# Reading a nanobody interface on a bacterial deaminase

The starting design is a 118-residue nanobody, modelled against two helices and an adjoining loop of a 2-iminobutanoate/2-iminopropanoate deaminase from Micrococcales. Every structure and outcome here is a computational prediction, unconfirmed by experiment.

Target sequence: MTQQPSFGTYSSARVASGIVFTSGKVGLTDDGVRPEAFADEVRAAIADLERTLVEHGASLASLVQVQCILSDMANFDEFNAVYTECIPAPVPPRFTHGGALVQNFRFEIVGIAEVESA

Starting nanobody: EVQLVESGGGVVQPGGSLRLSCAASGFSFSNYGTSWYRQAAGIERELIASIGPDDYAFYVDSVKGRFTISRDNSENTMYLQMNSLRAEDTGLYYCARRGEVYTGKRYWGQGTLVTVSS

Co-folded model of the target and the binder:
């Protein structure tokens, strides 16, 4: 199971009242390396979001809100093309903005999702 | 099983148009975002356009305004209308869907060749 970087000061996710709140997910390969291509970095971050949600009984399909951060807004169109490939129906409300990210990451994603009925 | 089959490639003069098709089986386009990629000789496949379950389409800068992605969910077929074709658009064109949870794999077709030459 691939882990996001952690500094011991926060959880990867927390469940409250049937809702999963995730920490920020950044794009790393299974070997812990940031992908060279921006599109692959976005895919890896979304894959880690998905992994985290499934571990807590949710899924990308049960997202109720998503926050996306780009270090360079010139990447917005490519980010949207990758995001559109990765996020299934029903598509959640999304908040996107630019901002500096730790360790020179180019993309970070946060999800809020419902735990799914068994 | 998930299958994608591209068609509609051919030889066209600069400034011409082509329409590519991607017939899908094993899933419904209404549930997944899907994409077109192209591969020029000696280069990695590049994402060029995506369309989501909500029918919103996103394009990279190099094709924006010239290419249109669409789909017909009743025929389970995705399209790429390519107008104002240029020599640099020459390559193999693939349709793609995201893979299963955690795998990182995408489902690909076999590709259809587009050659833009005078």
């Amino acid at each position: 199971m691939t882990q996001q970087p952690s500094f011991g000061t926060y959880s990867s996710a927390r469940v409250a009242s049937g809702i999963v709140f995730t920490s920020g997910k950044v794009g790393l390969t299974d070997d812990g390396v940031r992908p060279e291509a921006f599109a692959d970095e976005v895919r890896a971050a979304i894959a880690d979001l998905e992994r985290t949600l499934v571990e807590h009984g949710a899924s990308l399909a049960s997202l109720v809100q998503v926050q996306c951060i780009l270090s360079d807004m010139a990447n917005f169109d490519e980010f949207n093309a990758v995001y559109t490939e990765c996020i299934p129906a029903p598509v959640p409300p999304r908040f996107t903005h630019g901002g500096a990210l730790v360790q020179n990451f180019r993309f970070e994603i946060v999800g809020i999702a419902e735990v799914e009925s068994a | 099983e998930v299958q994608l089959v591209e068609s509609g490639g051919g030889v066209v003069q600069p400034g011409g148009s082509l329409r590519l098709s991607c017939a899908a089986s094993g899933f419904s386009f209404s549930n997944y975002g899907t994409s077109w990629y192209r591969q020029a000789a000696g280069i990695e496949r590049e994402l060029i356009a995506s369309i989501g379950p909500d029918d919103y389409a996103f394009y990279v800068d190099s094709v924006k305004g010239r290419f249109t992605i669409s789909r017909d969910n009743s025929e389970n077929t995705m399209y790429l209308q390519m107008n104002s074709l240029r020599a640099e658009d020459t390559g193999l064109y693939y349709c793609a869907r995201r893979g299963e949870v955690y795998t990182g794999k995408r489902y690909w077709g076999q590709g259809t060749l587009v050659t833009v030459s005078s």

Numbering runs sequentially along each chain and follows no antibody scheme. The nanobody's CDR2 residues Ser50 and Phe58, along with framework Leu47, lie against the target helix around Ala81, while its Ser35 and Tyr37 meet the target's Glu85 a turn further on. CDR1 reaches the target loop at Ala89, and CDR3 covers the other helix around Glu50.

Each mutant is compared with its parent, the best design up to that point.

## The target helix from Asp77 to Glu85

Swap in F58L and the nanobody is predicted to be a far weaker binder. In the parent, the Phe58 ring rests on the target's Asn80, Ala81 and Thr84, and with leucine the complex can no longer be modelled reliably. Leucine is still hydrophobic, so this patch probably needs the breadth of a flat ring as well.

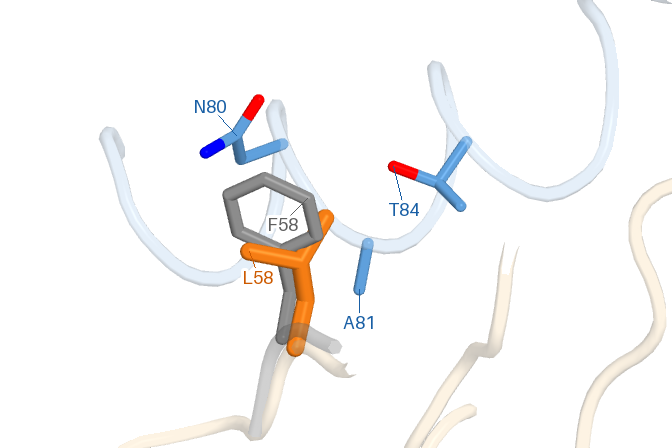
F58L beside target Asn80, Ala81 and Thr84, with the old side chain gray, the new one orange and target residues blue. Each close-up shows one of several predicted models, with close polar atoms joined by dashes; the text goes by what most predictions agree on, which may be fewer bonds.

Predicted affinity for S50N/F58L/R106Q falls far below the parent's, and no dependable pose emerges. The binder's Ser50 had hydrogen-bonded to the backbone of target Ala81, while its Arg106 lay against the like-charged target Arg43. Any relief from removing that repulsion fails to rescue a design carrying F58L, which is damaging enough alone.

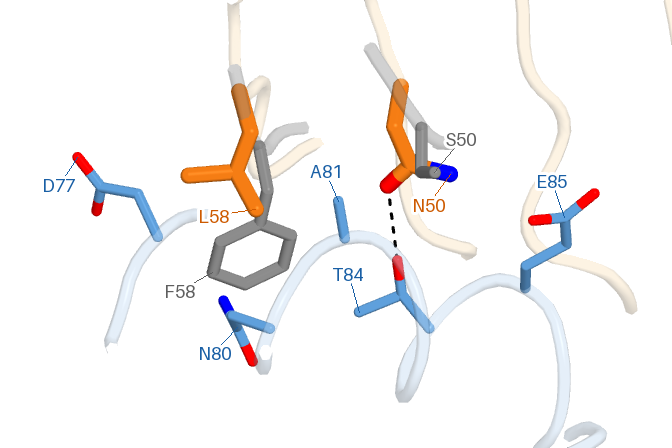
S50N and F58L beside target Asp77, Asn80, Ala81, Thr84 and Glu85.

The binder bearing S30F/S35G is computed to underperform the parent by a wide margin. In CDR1, Ser30 had only grazed target Ala89, whereas Ser35 sat against target Glu85. The mutant's placement is uncertain, and either the new bulk at 30 or the missing side chain at 35 could be responsible.

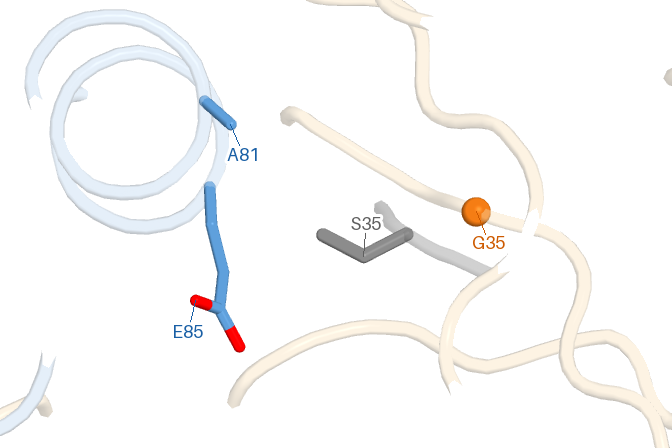
S35G beside target Ala81 and Glu85.

With Y59T in place, the binder is predicted to outperform the parent. This CDR2 position hardly reaches target Asp77 as either tyrosine or threonine. The new contacts appear in CDR3, where Arg98 now meets target Pro88 and Val101 meets target Cys86. The smaller residue may let the nanobody settle differently, though nothing local explains the gain. Y59T is carried forward.

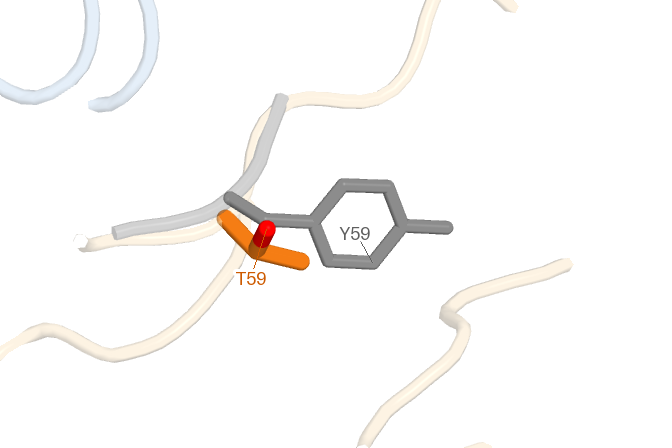
Y59T, with no target residue near enough to be drawn.

## CDR3 and the target's Glu50 and Glu85

Introduce N31I/R98A/R106N and the expected result is a stronger binder. Binder residue 31 keeps its backbone hydrogen bond to target Ala89. Losing Arg98 costs the binder a salt bridge to target Glu50 and a hydrogen bond to the backbone of target Cys86, and the alanine rests on target Glu85 instead. At binder position 106, asparagine trades a like-charge encounter with target Arg43 for a hydrogen bond to Glu85.

The binder's Ser35 also gains a hydrogen bond to Glu85, and its Tyr32 settles on target Pro88. Better pairing around that glutamate plausibly outweighs the lost salt bridge, although no single mutation can take the credit. All three join the parent.

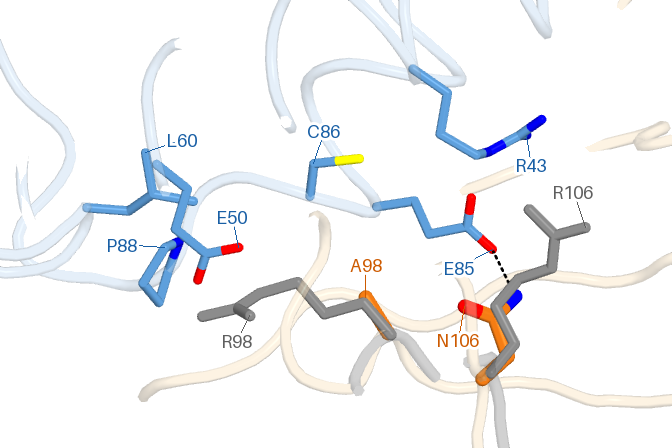
R98A and R106N among target residues including Arg43, Glu50, Glu85 and Cys86.

For Y56V/T59Y/A98R, modelled affinity declines from the parent's. Binder residue 56 loses its faint touch on target Thr84, and Tyr59 only skims target Asp77 and Glu78. The restored Arg98 lies against target Glu85 without recovering its salt bridge. Undoing the helpful Y59T may contribute, as may a long charged side chain that has lost its old partner.

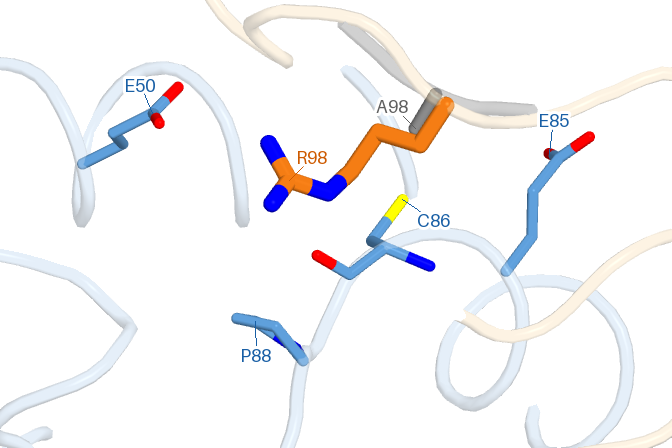
A98R beside target Glu50, Glu85, Cys86 and Pro88.

The mutant carrying A98R/E100R/Y102P falls far short of the parent in the prediction. In the parent's CDR3, Ala98 sits on target Glu85, Glu100 brushes target Glu50, and Tyr102 covers target Ala47, Glu50 and Arg51 while its backbone hydrogen-bonds to Glu50. The mutant has no trustworthy pose. Proline lacks both an aromatic ring and a backbone NH, making it a likely culprit, but the two arginines cannot be cleared.

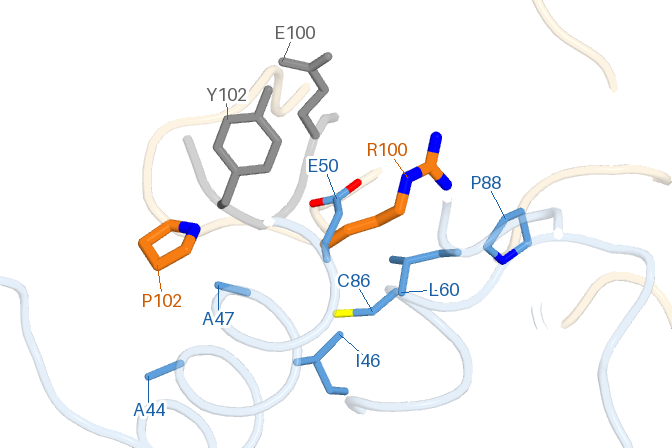
E100R and Y102P laid onto the parent's pose, near target residues including Ile46, Ala47 and Glu50.

## CDR1 and the target's Glu85 to Ala89

With Y32D in place, the binder is expected to perform far worse than the parent. Its Tyr32 had leaned on target Pro88, a favorable pairing of an aromatic face with a proline ring. Aspartate offers a charge and little nonpolar surface, which may be why the mutant finds no convincing placement.

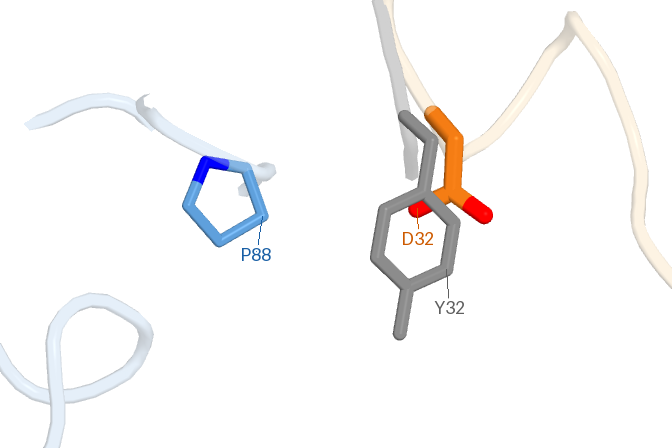
Y32D laid onto the parent's pose beside target Pro88.

Make the substitution S35A and predicted binding ends up much weaker. Alanine still touches target Glu85, but it cannot donate the hydrogen bond that serine gives in the parent. Since the two differ only by a hydroxyl, that bond looks like an important part of the interface.

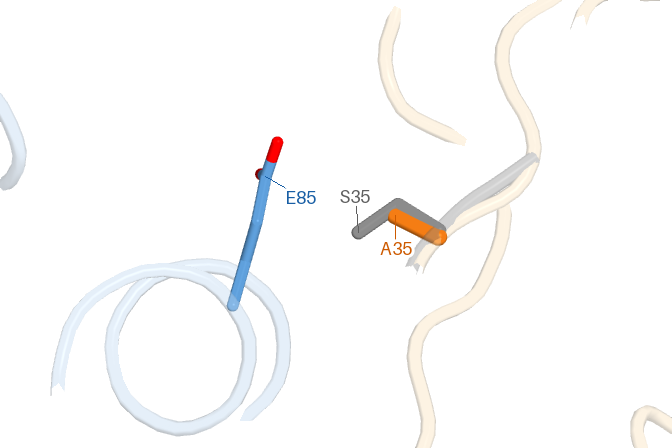
S35A beside target Glu85.

Computed affinity drops below the parent's with I31L/Y102K. Both binder positions keep their backbone hydrogen bonds, 31 to target Ala89 and 102 to target Glu50. What disappears is the tyrosine's packing across target Ala47, Glu50 and Arg51. Lysine might seem a natural partner for the glutamate, yet no salt bridge forms. The lost ring is the likelier cause, though it is not tested alone.

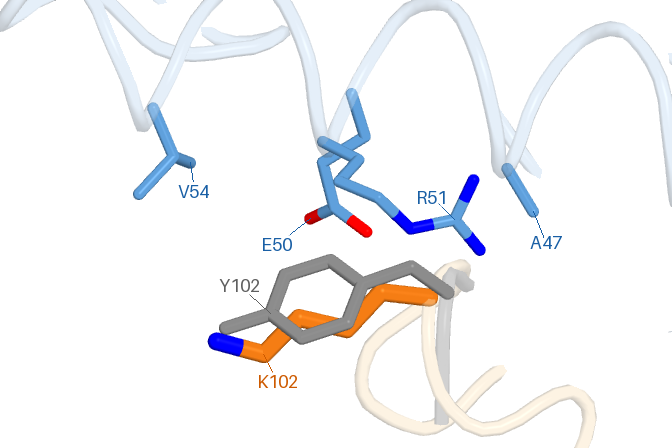
Y102K beside target Ala47, Glu50, Arg51 and Val54.

The binder bearing Y32G is predicted to trail the parent badly. Glycine leaves no side chain to cover target Pro88, and the modelled complex becomes unreliable. Read alongside Y32D, this suggests that losing the tyrosine is harmful whether or not a charge takes its place.

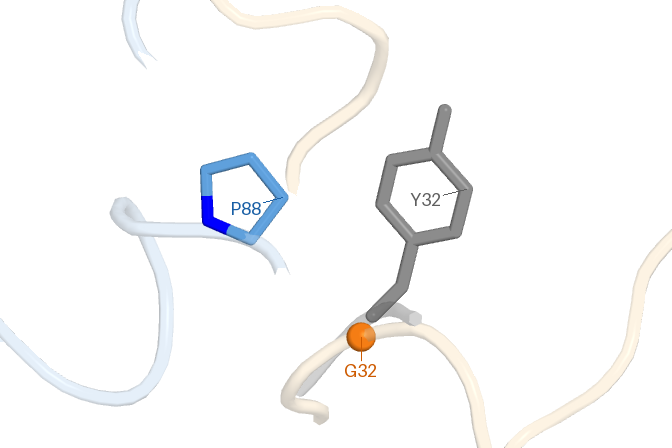
Y32G laid onto the parent's pose beside target Pro88.

## Around the target's Thr84 to Cys86

With A98N in place, the modelled binder greatly underperforms the parent. Asparagine keeps alanine's contact with target Glu85 and also reaches target Cys86, so more contact is not necessarily better. One reading is that its amide is crowded into the interface with no hydrogen bond to repay the loss of water.

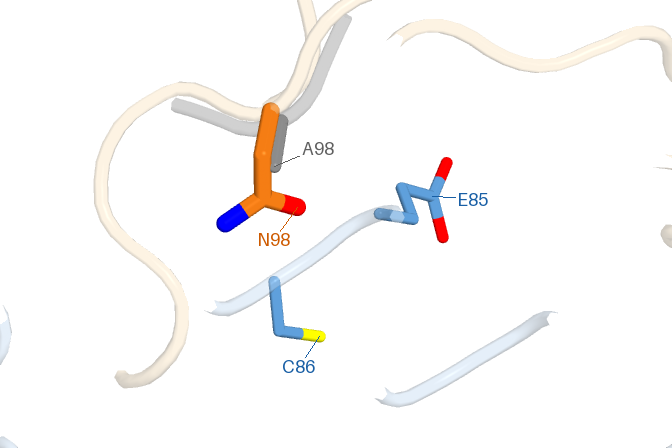
A98N beside target Glu85 and Cys86.

Swap in I51W and the prediction is a far weaker binder. Ile51 in CDR2 makes only glancing contact with target Thr84, so lost contacts hardly explain why the mutant cannot be placed with confidence. This position usually points into a nanobody's own core, where tryptophan could distort the neighboring binding surface.

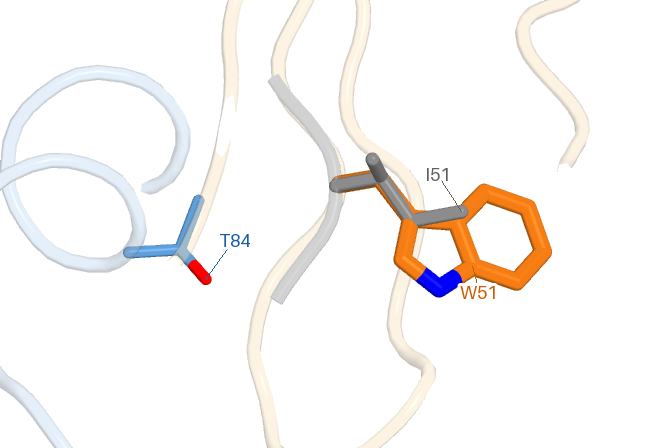
I51W beside target Thr84.

Expected affinity declines steeply from the parent's with T59R/A98N. The binder's Arg59 stays as marginal to target Asp77 as threonine was, forming no salt bridge, and its Asn98 again lies against target Glu85 and Cys86. A98N alone produces a large loss, so the arginine's own effect is unclear.

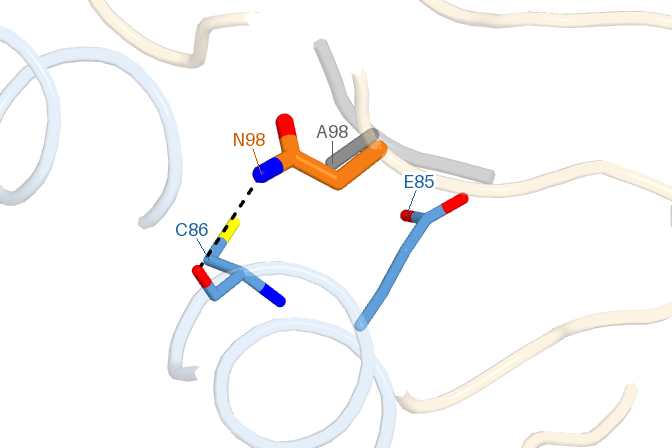
A98N in the double mutant, beside target Glu85 and Cys86.

## The end of the target helix and its loop

The binder bearing I31D/N106M is predicted to outperform the parent. Its Asp31 keeps the backbone hydrogen bond to target Ala89, as asparagine, isoleucine and leucine all do. Its Met106 gives up asparagine's hydrogen bond to target Glu85 and only brushes that residue. These contacts do not explain the gain, and neither mutation is isolated. Both are carried forward.

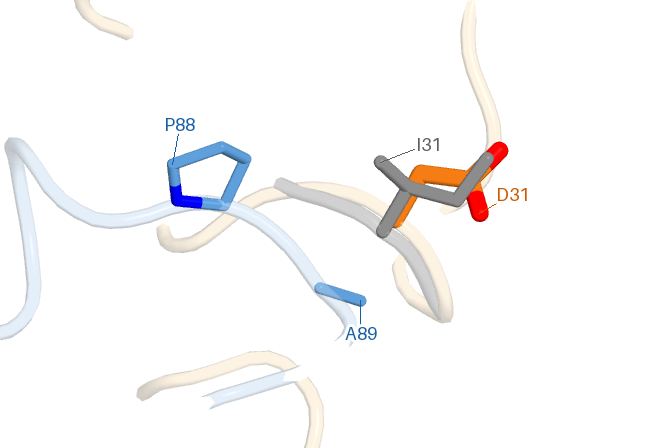
I31D beside target Pro88 and Ala89.

With G33H/F58N in place, computed binding is far poorer than the parent's, and the pose is no longer well defined. The binder's Gly33 had lightly touched target Thr84 and Glu85, where histidine may not fit. Asparagine at 58 removes the ring from target Asn80, Ala81 and Thr84, echoing F58L, though either mutation could contribute.

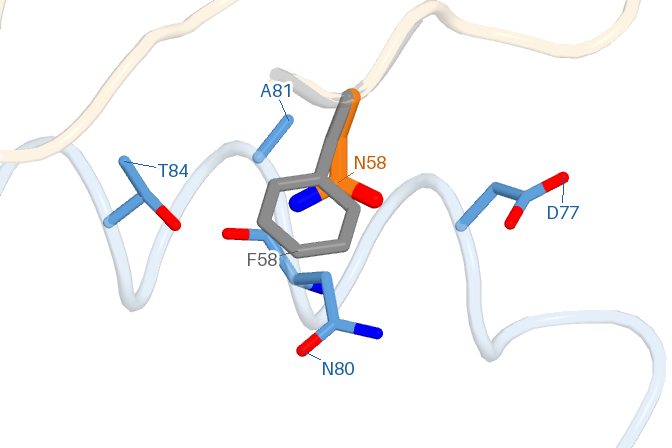
F58N laid onto the parent's pose beside target Asp77, Asn80, Ala81 and Thr84.

## The interface as a whole

The best design is the I31D/N106M mutant, which differs from the start by N31D/Y59T/R98A/R106M and is predicted to bind far better than the starting nanobody.

Final sequence: EVQLVESGGGVVQPGGSLRLSCAASGFSFSDYGTSWYRQAAGIERELIASIGPDDYAFTVDSVKGRFTISRDNSENTMYLQMNSLRAEDTGLYYCARAGEVYTGKMYWGQGTLVTVSS

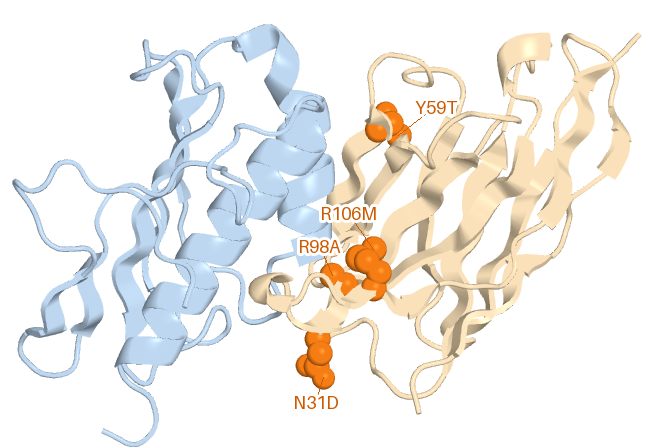
The final complex, with the target pale blue, the binder pale orange and the side chains that differ from the start as orange spheres.

The predictions favor a binder that offers hydroxyl groups to the target's Glu85, from Ser35 and Tyr37, with a small alanine beside them at 98. Around this polar center they favor aromatic rings: Phe58 on target Asn80, Ala81 and Thr84, Tyr32 on target Pro88 and, on less direct evidence, Tyr102 on the helix around target Glu50. The binder's Ser50 hydrogen bond to target Ala81 and its Lys64 salt bridge to target Asp77 remain in the final model, though neither is tested alone.

At the binder's edges, threonine is preferred to tyrosine at 59, position 31 holds its backbone bond with varied side chains, and the best designs put a neutral residue at 106 in place of an arginine facing target Arg43. The changes to avoid, by these predictions, are removing the rings at 32, 58 or 102, stripping the hydroxyl from 35, and adding bulk at 51 or 98.